# A helical minibinder against a Micromonospora CBM2 domain-containing protein

A tryptophan presents its broad indole ring from a β-strand of the target, a CBM2 domain-containing protein from Micromonospora. Around it, the strands carry a phenylalanine, an isoleucine, a histidine and a scattering of polar and charged residues.

Target sequence, possibly one domain of the protein: MLPGSPSVPASPRVSTAPPAPPAPPAQPELTGRYRVTSTFSGGFIAEVQVSNESGAGQEWQVRLGFSGGRVTTAWVVNAPQGRLRENDDIYTYSGGADLAPGQSARLMFHVERAETRPAECAVNGVTCGGL

Starting binder, 79 residues: NNSNVSPAAIRRVRDAAMETLRRIRRILAGLEDTEELREIADSLEVRVRDAAAEMDYDDLRRLLRLLRKIQRDVEERAQ

In silico complex, binder last:
Amino acid sequence: MLPGSPSVPASPRVSTAPPAPPAPPAQPELTGRYRVTSTFSGGFIAEVQVSNESGAGQEWQVRLGFSGGRVTTAWVVNAPQGRLRENDDIYTYSGGADLAPGQSARLMFHVERAETRPAECAVNGVTCGGL
Amino acid sequence: NNSNVSPAAIRRVRDAAMETLRRIRRILAGLEDTEELREIADSLEVRVRDAAAEMDYDDLRRLLRLLRKIQRDVEERAQ
């Protein structure tokens, strides 16, 4: 086995690694954190803070479910209002505007007749923290 | 059904909600550590005005009921 010439043409594999297949997004681009902000007789207000931890504007949607309870209204603090839809006992809130990179939205829910821990909480399909 | 609610009924519920908000803010001005509740009140005012503009009577009534719960909560905190 002889040491080769000092000048070997550089890259024998210009495309031996085609651009790595798009990894599935290695991590969610949005995160949500759930907490209860106020408790009253017969109900409470909860918050999902949605944070865009990516470098791009993101549409956002929160899915929230409470066993036996009802979300009577939802609204955002510090962001354009979106829309709440109910299907069975699942509530889906679609943001009124995309979140810019590094931006957060605070989505509030008024909930009646439920324990404070939701059965489901997700932002763009990613389970919320704080549960 | 909202489709048959009169504008006067809408204004009545909106005005009640705005009066409730005014009472909440007055109480909050005398308390400490109320930034979050003030932000909630401000955002609920936007919701009340939007629901009134959309003639959404049921949503206005739900908002008024929530605001009355908040008023009781802040009154209890002030005791």

All structures and binding outcomes here are computed, and none has been tested by experiment.

The binder meets the target with helices 2 and 3. Its I40, L44, L66 and I70 face a nonpolar patch that includes that tryptophan, the target's W75, along with F40, I45 and M108. Salt bridges reach the target's R35, R106 and E112. Each step mutates the binder and is compared with the current lead, initially the starting design. A mutation carries forward only when it yields a new lead.

## Helix 2 at the target's W75 and R106

The first step, L44D, is predicted to weaken binding severely. The leucine rests against the target's W75, whereas the aspartate variant cannot be placed on the target with confidence. A likely reason is that a carboxylate is costly to strip of water and offers the indole little nonpolar surface.

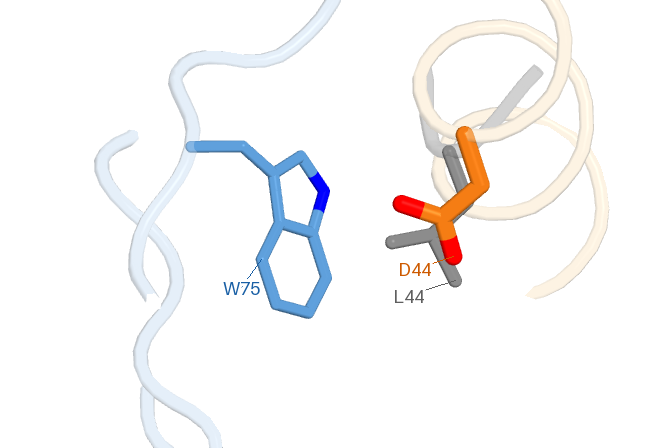
L44D beside the target's W75, with the old side chain in gray, the new one in orange and target residues in blue. Only one of the repeated predictions is pictured each time, with dashes for its possible hydrogen bonds; only those that persist from model to model count as bonds in the text.

E39Q is predicted to impair binding. The glutamate forms a salt bridge with the target's R106, which the neutral glutamine only grazes. The binder's I70 also loses touch with the target's F40. Since the two side chains are similar in size, the missing charge is the probable cause.

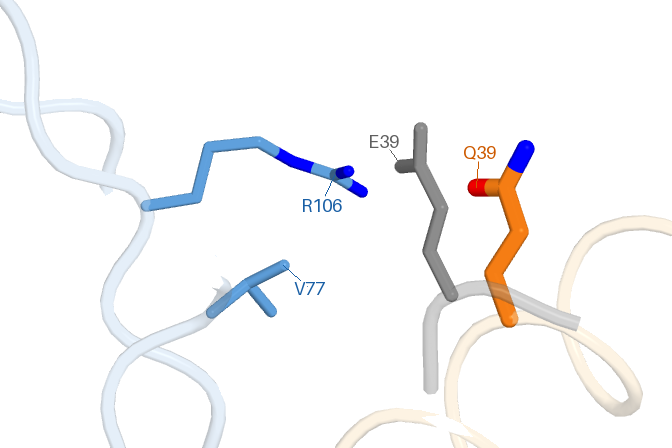
E39Q with the target's V77 and R106.

## Helix 3 and the aromatic face

K69I is predicted to strengthen binding, and it becomes the current lead. The lysine in helix 3 lies against the target's F40 and H110 and pairs with E112. Isoleucine keeps only the F40 contact. A compact hydrocarbon may suit the phenyl ring well enough to outweigh the lost salt bridge, with no flexible, charged chain to immobilize.

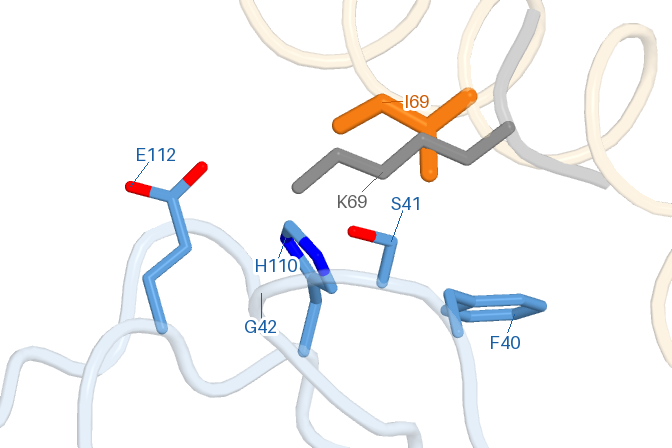
K69I with the target's F40, S41, G42, H110 and E112.

R77A, near the end of helix 3, gives a poorer predicted binder. The arginine just brushes the target's T39, and alanine has no persistent partner. So faint a contact does not readily explain the loss.

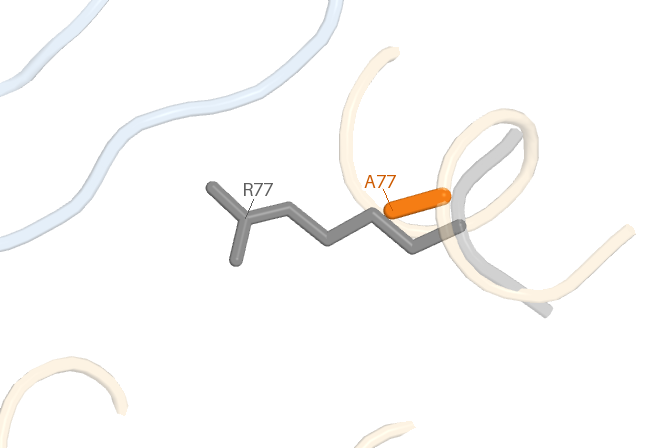
R77A, with the old binder overlaid on the new pose and no target residue near enough to show.

L66I is predicted to be highly damaging. Leucine in the current lead touches the target's W75 and H110, while isoleucine keeps H110 but exchanges W75 for T73. The two residues are isomers, so shape is the likely issue: isoleucine branches next to the backbone and apparently cannot put its bulk against the indole.

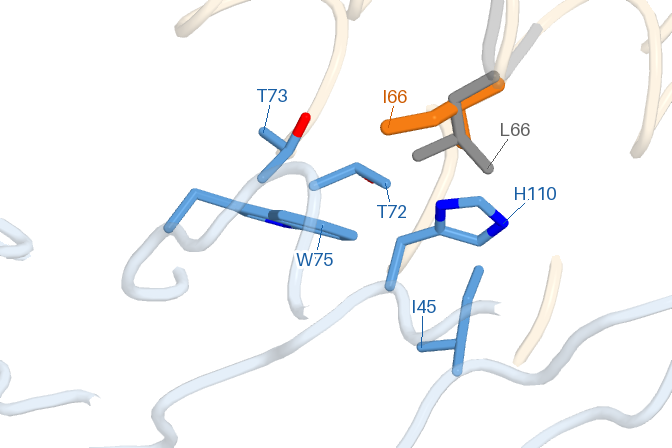
L66I among the target's I45, T72, T73, W75 and H110.

With D73Q, binding is predicted to weaken. Aspartate and glutamine both lie against the target's F40. The binder even gains a hydrogen bond from R47 to the backbone of the target's A74, and its I70 reaches the target's I45. These contacts leave the decline unexplained.

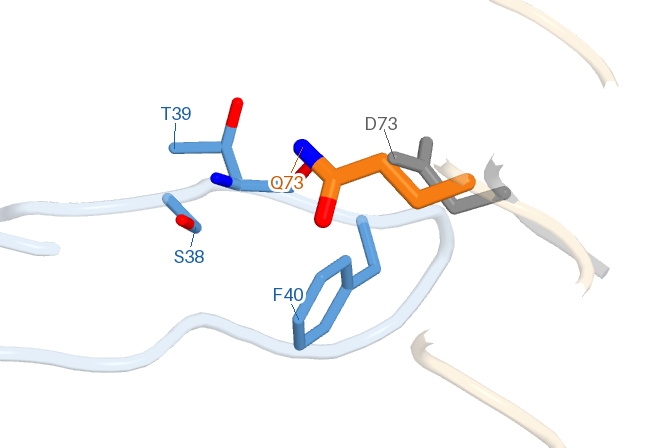
D73Q beside the target's S38, T39 and F40.

## The nonpolar patch between the helices

L44Y makes a far poorer predicted binder. Where leucine meets the target's W75, tyrosine leaves the complex without a reliable pose. An aromatic ring might seem a natural partner for tryptophan, but this result and L44D together suggest that the space calls for a nonpolar side chain of moderate size.

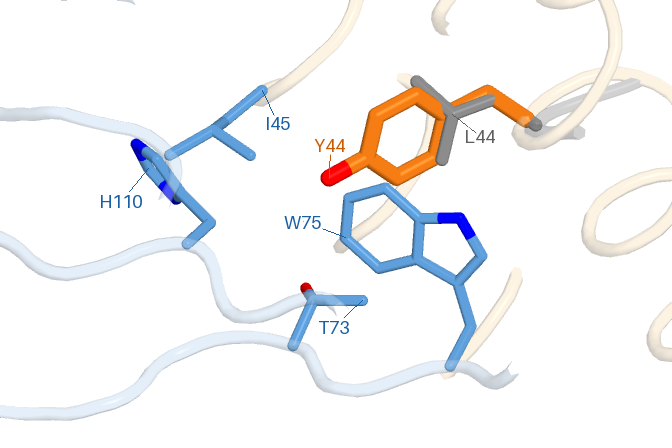
L44Y overlaid on the earlier design's pose, with the target's I45, T73, W75 and H110.

I70W is predicted to impair binding greatly. Isoleucine sits against the target's F40, but tryptophan makes only glancing contact with S38. Helix 2 is affected too: the binder's I40 leaves the target's I45, and its R47 leaves Q81, though R47 gains a hydrogen bond to the target's A74 backbone. The binder's E36 picks up a salt bridge with the target's R106 while approaching the like-charged E47. The indole seems too bulky to take isoleucine's place without unsettling the fit.

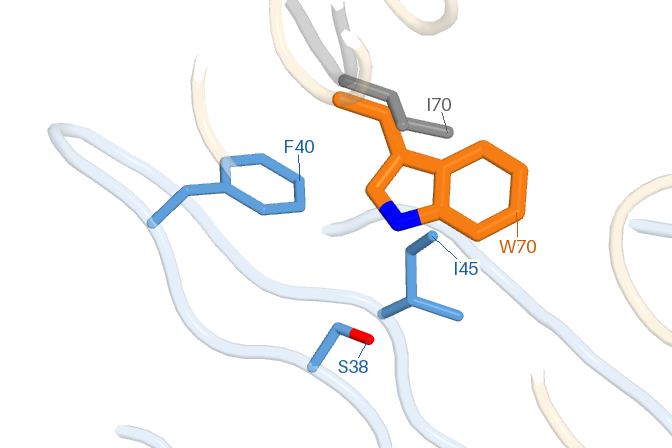
I70W with the target's S38, F40 and I45.

## The charged rim

R62Y, in helix 3, is predicted to weaken binding. Arginine in the current lead skims the target's T72 and T73, and tyrosine settles against T72. The closer contact does not account for the result, although a long, well-hydrated side chain may simply suit this polar edge better.

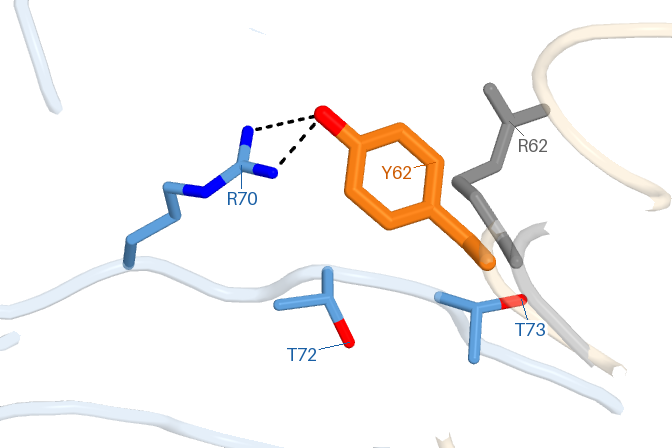
R62Y near the target's R70, T72 and T73.

R49E is predicted to be tolerated, with essentially no change, and the current lead stays. Neither side chain at this helix 2 position holds a contact with the target, which probably explains why reversing the charge matters so little. Elsewhere, the binder's R65 comes close to the target's similarly charged R70.

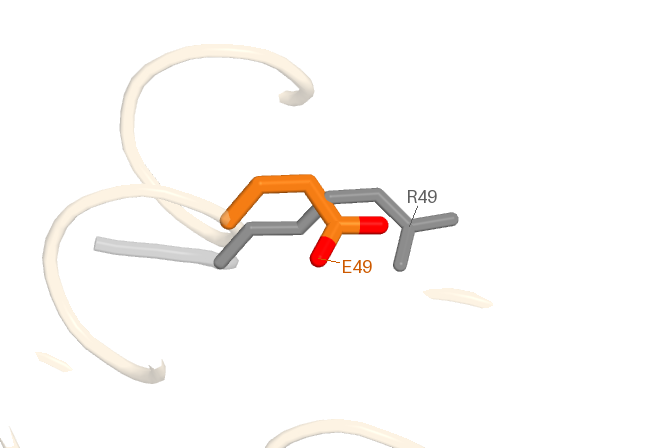
R49E, with no target residue near enough to show.

For R65M, the prediction is weaker binding. Arginine in helix 3 forms a salt bridge with the target's E112, and methionine finds no lasting partner. The binder's I70 gains contact with the target's I45, while its E36 nears the target's negative E47. With the lysine at 69 already gone, R65 may matter as the remaining counter-charge for E112.

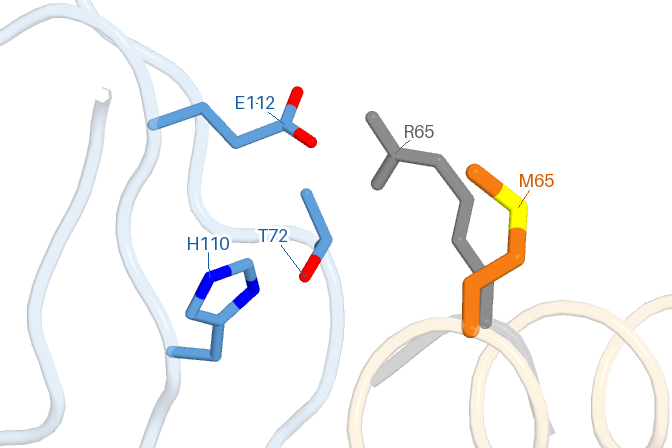
R65M with the target's T72, H110 and E112.

## Position 66 and the loop after helix 2

L66N is predicted to weaken binding sharply. Leucine's contacts with the target's W75 and H110 both disappear, and asparagine touches T73 instead. Asparagine branches at the same carbon as leucine, but its smaller, polar amide is presumably a poor substitute for methyl groups against these rings.

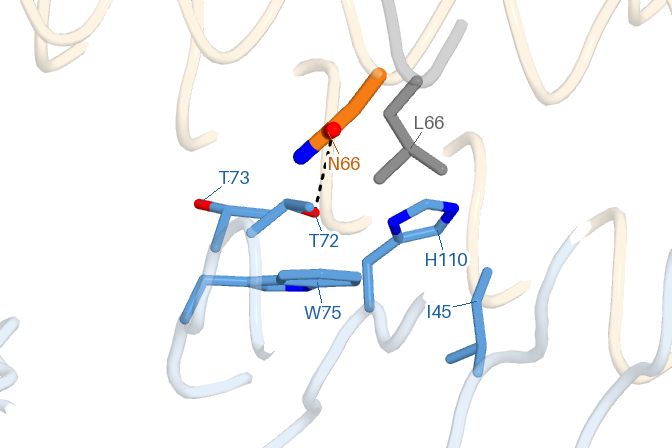
L66N among the target's I45, T72, T73, W75 and H110.

A51R gives a better predicted binder and joins K69I in the current lead. Neither alanine nor arginine at this loop position makes a sustained contact with the target. However, the binder's nearby A53 now meets the target's Q81, and its L66 regains a contact with the target's I45 seen in the starting design. The benefit may be indirect, through the shape of the loop or the seating of the helices.

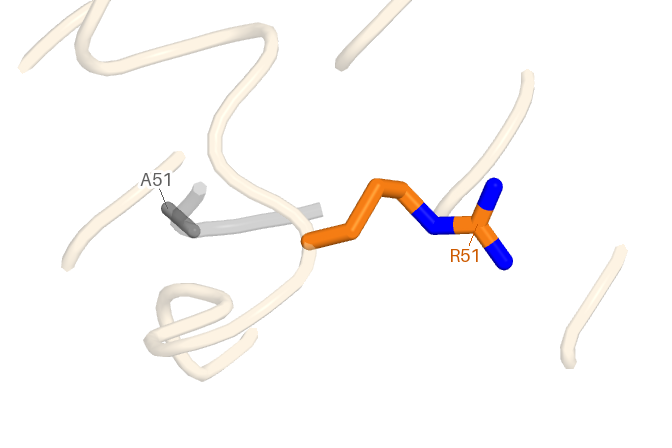
A51R, with the old binder overlaid on the new pose and no target residue near enough to show.

L66R is predicted to be very damaging. Leucine now touches the target's I45, W75 and H110, but arginine abandons them to lie along T72 and hydrogen bond to its backbone. The whole pose shifts. The binder's S43 and R47 lose the target's W75, which its I40 meets instead. Its E36 trades the salt bridge with the target's R35 for a hydrogen bond to S38, and its I69 reaches the target's T72. The long, charged side chain apparently cannot occupy leucine's space, and the new contacts do not compensate.

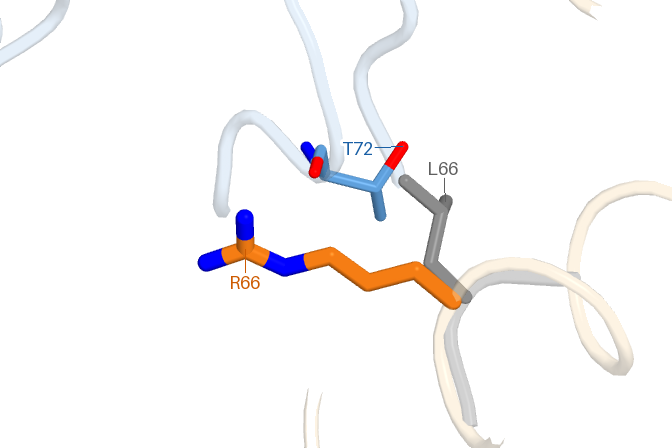
L66R near the target's T72, with the old binder overlaid on the new pose.

L66I, this time with A51R present, is predicted to impair binding severely. Isoleucine touches the target's T73 and H110, giving up leucine's contacts with I45 and W75, and the binder's A53 parts from the target's Q81. Isoleucine, asparagine and arginine all lose W75, which suggests that reaching this ring is central to the position's role.

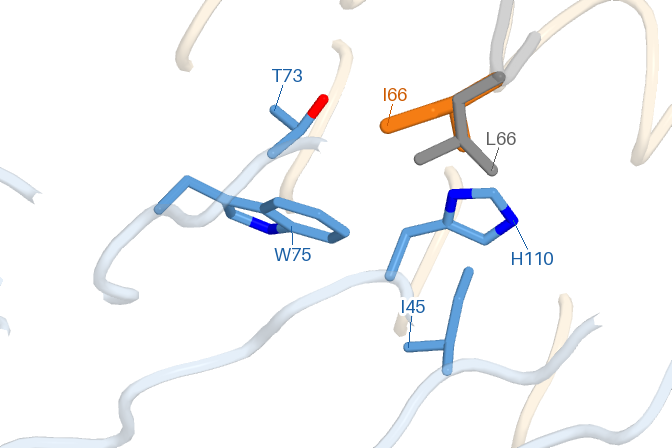
L66I with the target's I45, T73, W75 and H110.

## The two ends of helix 2

R47L leaves predicted binding about the same and is not carried forward. Leucine lies against the target's W75 and Q81 just as arginine does, so the hydrocarbon portion may be what counts here. The binder's S43 and V46 gain contacts with the target's V77 and N78, respectively, and its R51 hydrogen bonds to the target's A79 backbone. Its A53 loses the target's Q81, and the rearrangement brings no net advantage.

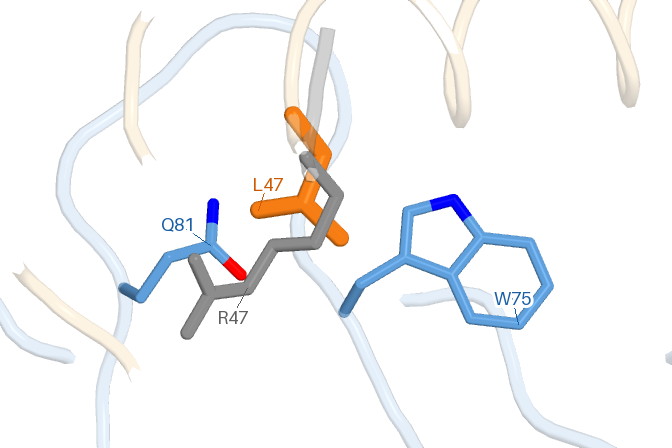
R47L against the target's W75 and Q81.

E36Q is predicted to be neutral, so the current lead stands. Glutamine preserves glutamate's contact with the target's T37 but gives up the salt bridge with R35. That pairing appears to contribute little, in contrast to the one removed by E39Q.

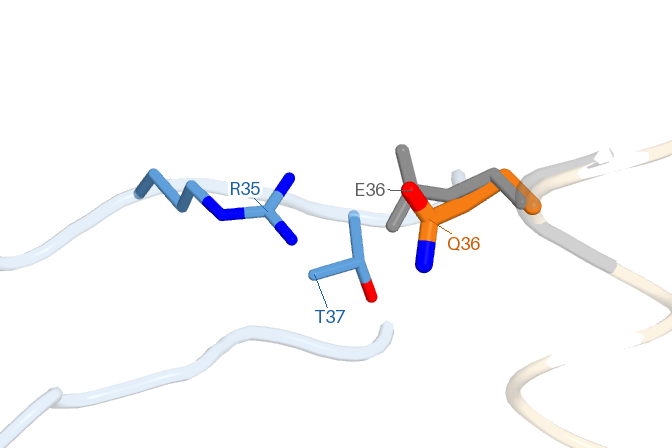
E36Q beside the target's R35 and T37.

## The interface as a whole

The best design is K69I+A51R. It is a far better predicted binder than the starting design, and its interface is modelled with confidence.

Final sequence: NNSNVSPAAIRRVRDAAMETLRRIRRILAGLEDTEELREIADSLEVRVRDRAAEMDYDDLRRLLRLLRIIQRDVEERAQ

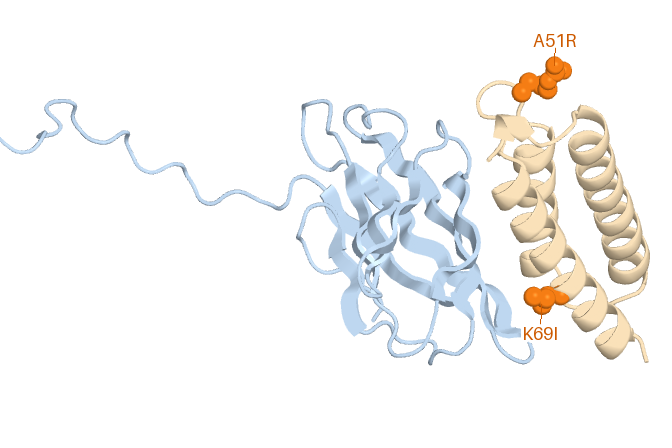
The final complex, with the target in pale blue, the binder in pale orange and the side chains that differ from the start as orange spheres.

The predictions favor a closely fitted aliphatic center. The binder's L44 and L66 carry the contact with the target's W75, and L66 also spans I45 and H110. Both positions prefer leucine to every alternative tried, even isoleucine at 66. The target's F40 is best served by isoleucines at binder positions 69 and 70, with aspartate favored over glutamine at 73. The binder's I40 and S43 complete this region, touching the target's I45 and hydrogen bonding to W75, respectively, though neither was varied.

Around the rim, the predictions favor a negative charge at binder position 39 for the target's R106 and a positive one at 65 for E112. They also favor arginine at 51, 62 and 77, for reasons the contacts leave unclear. Positions 36, 47 and 49 tolerate the substitutions tried. The changes to avoid are polar or charged side chains at 44 and 66, β-branching at 66, and large aromatic rings at 44 and 70, all of which are predicted to cost a great deal of binding.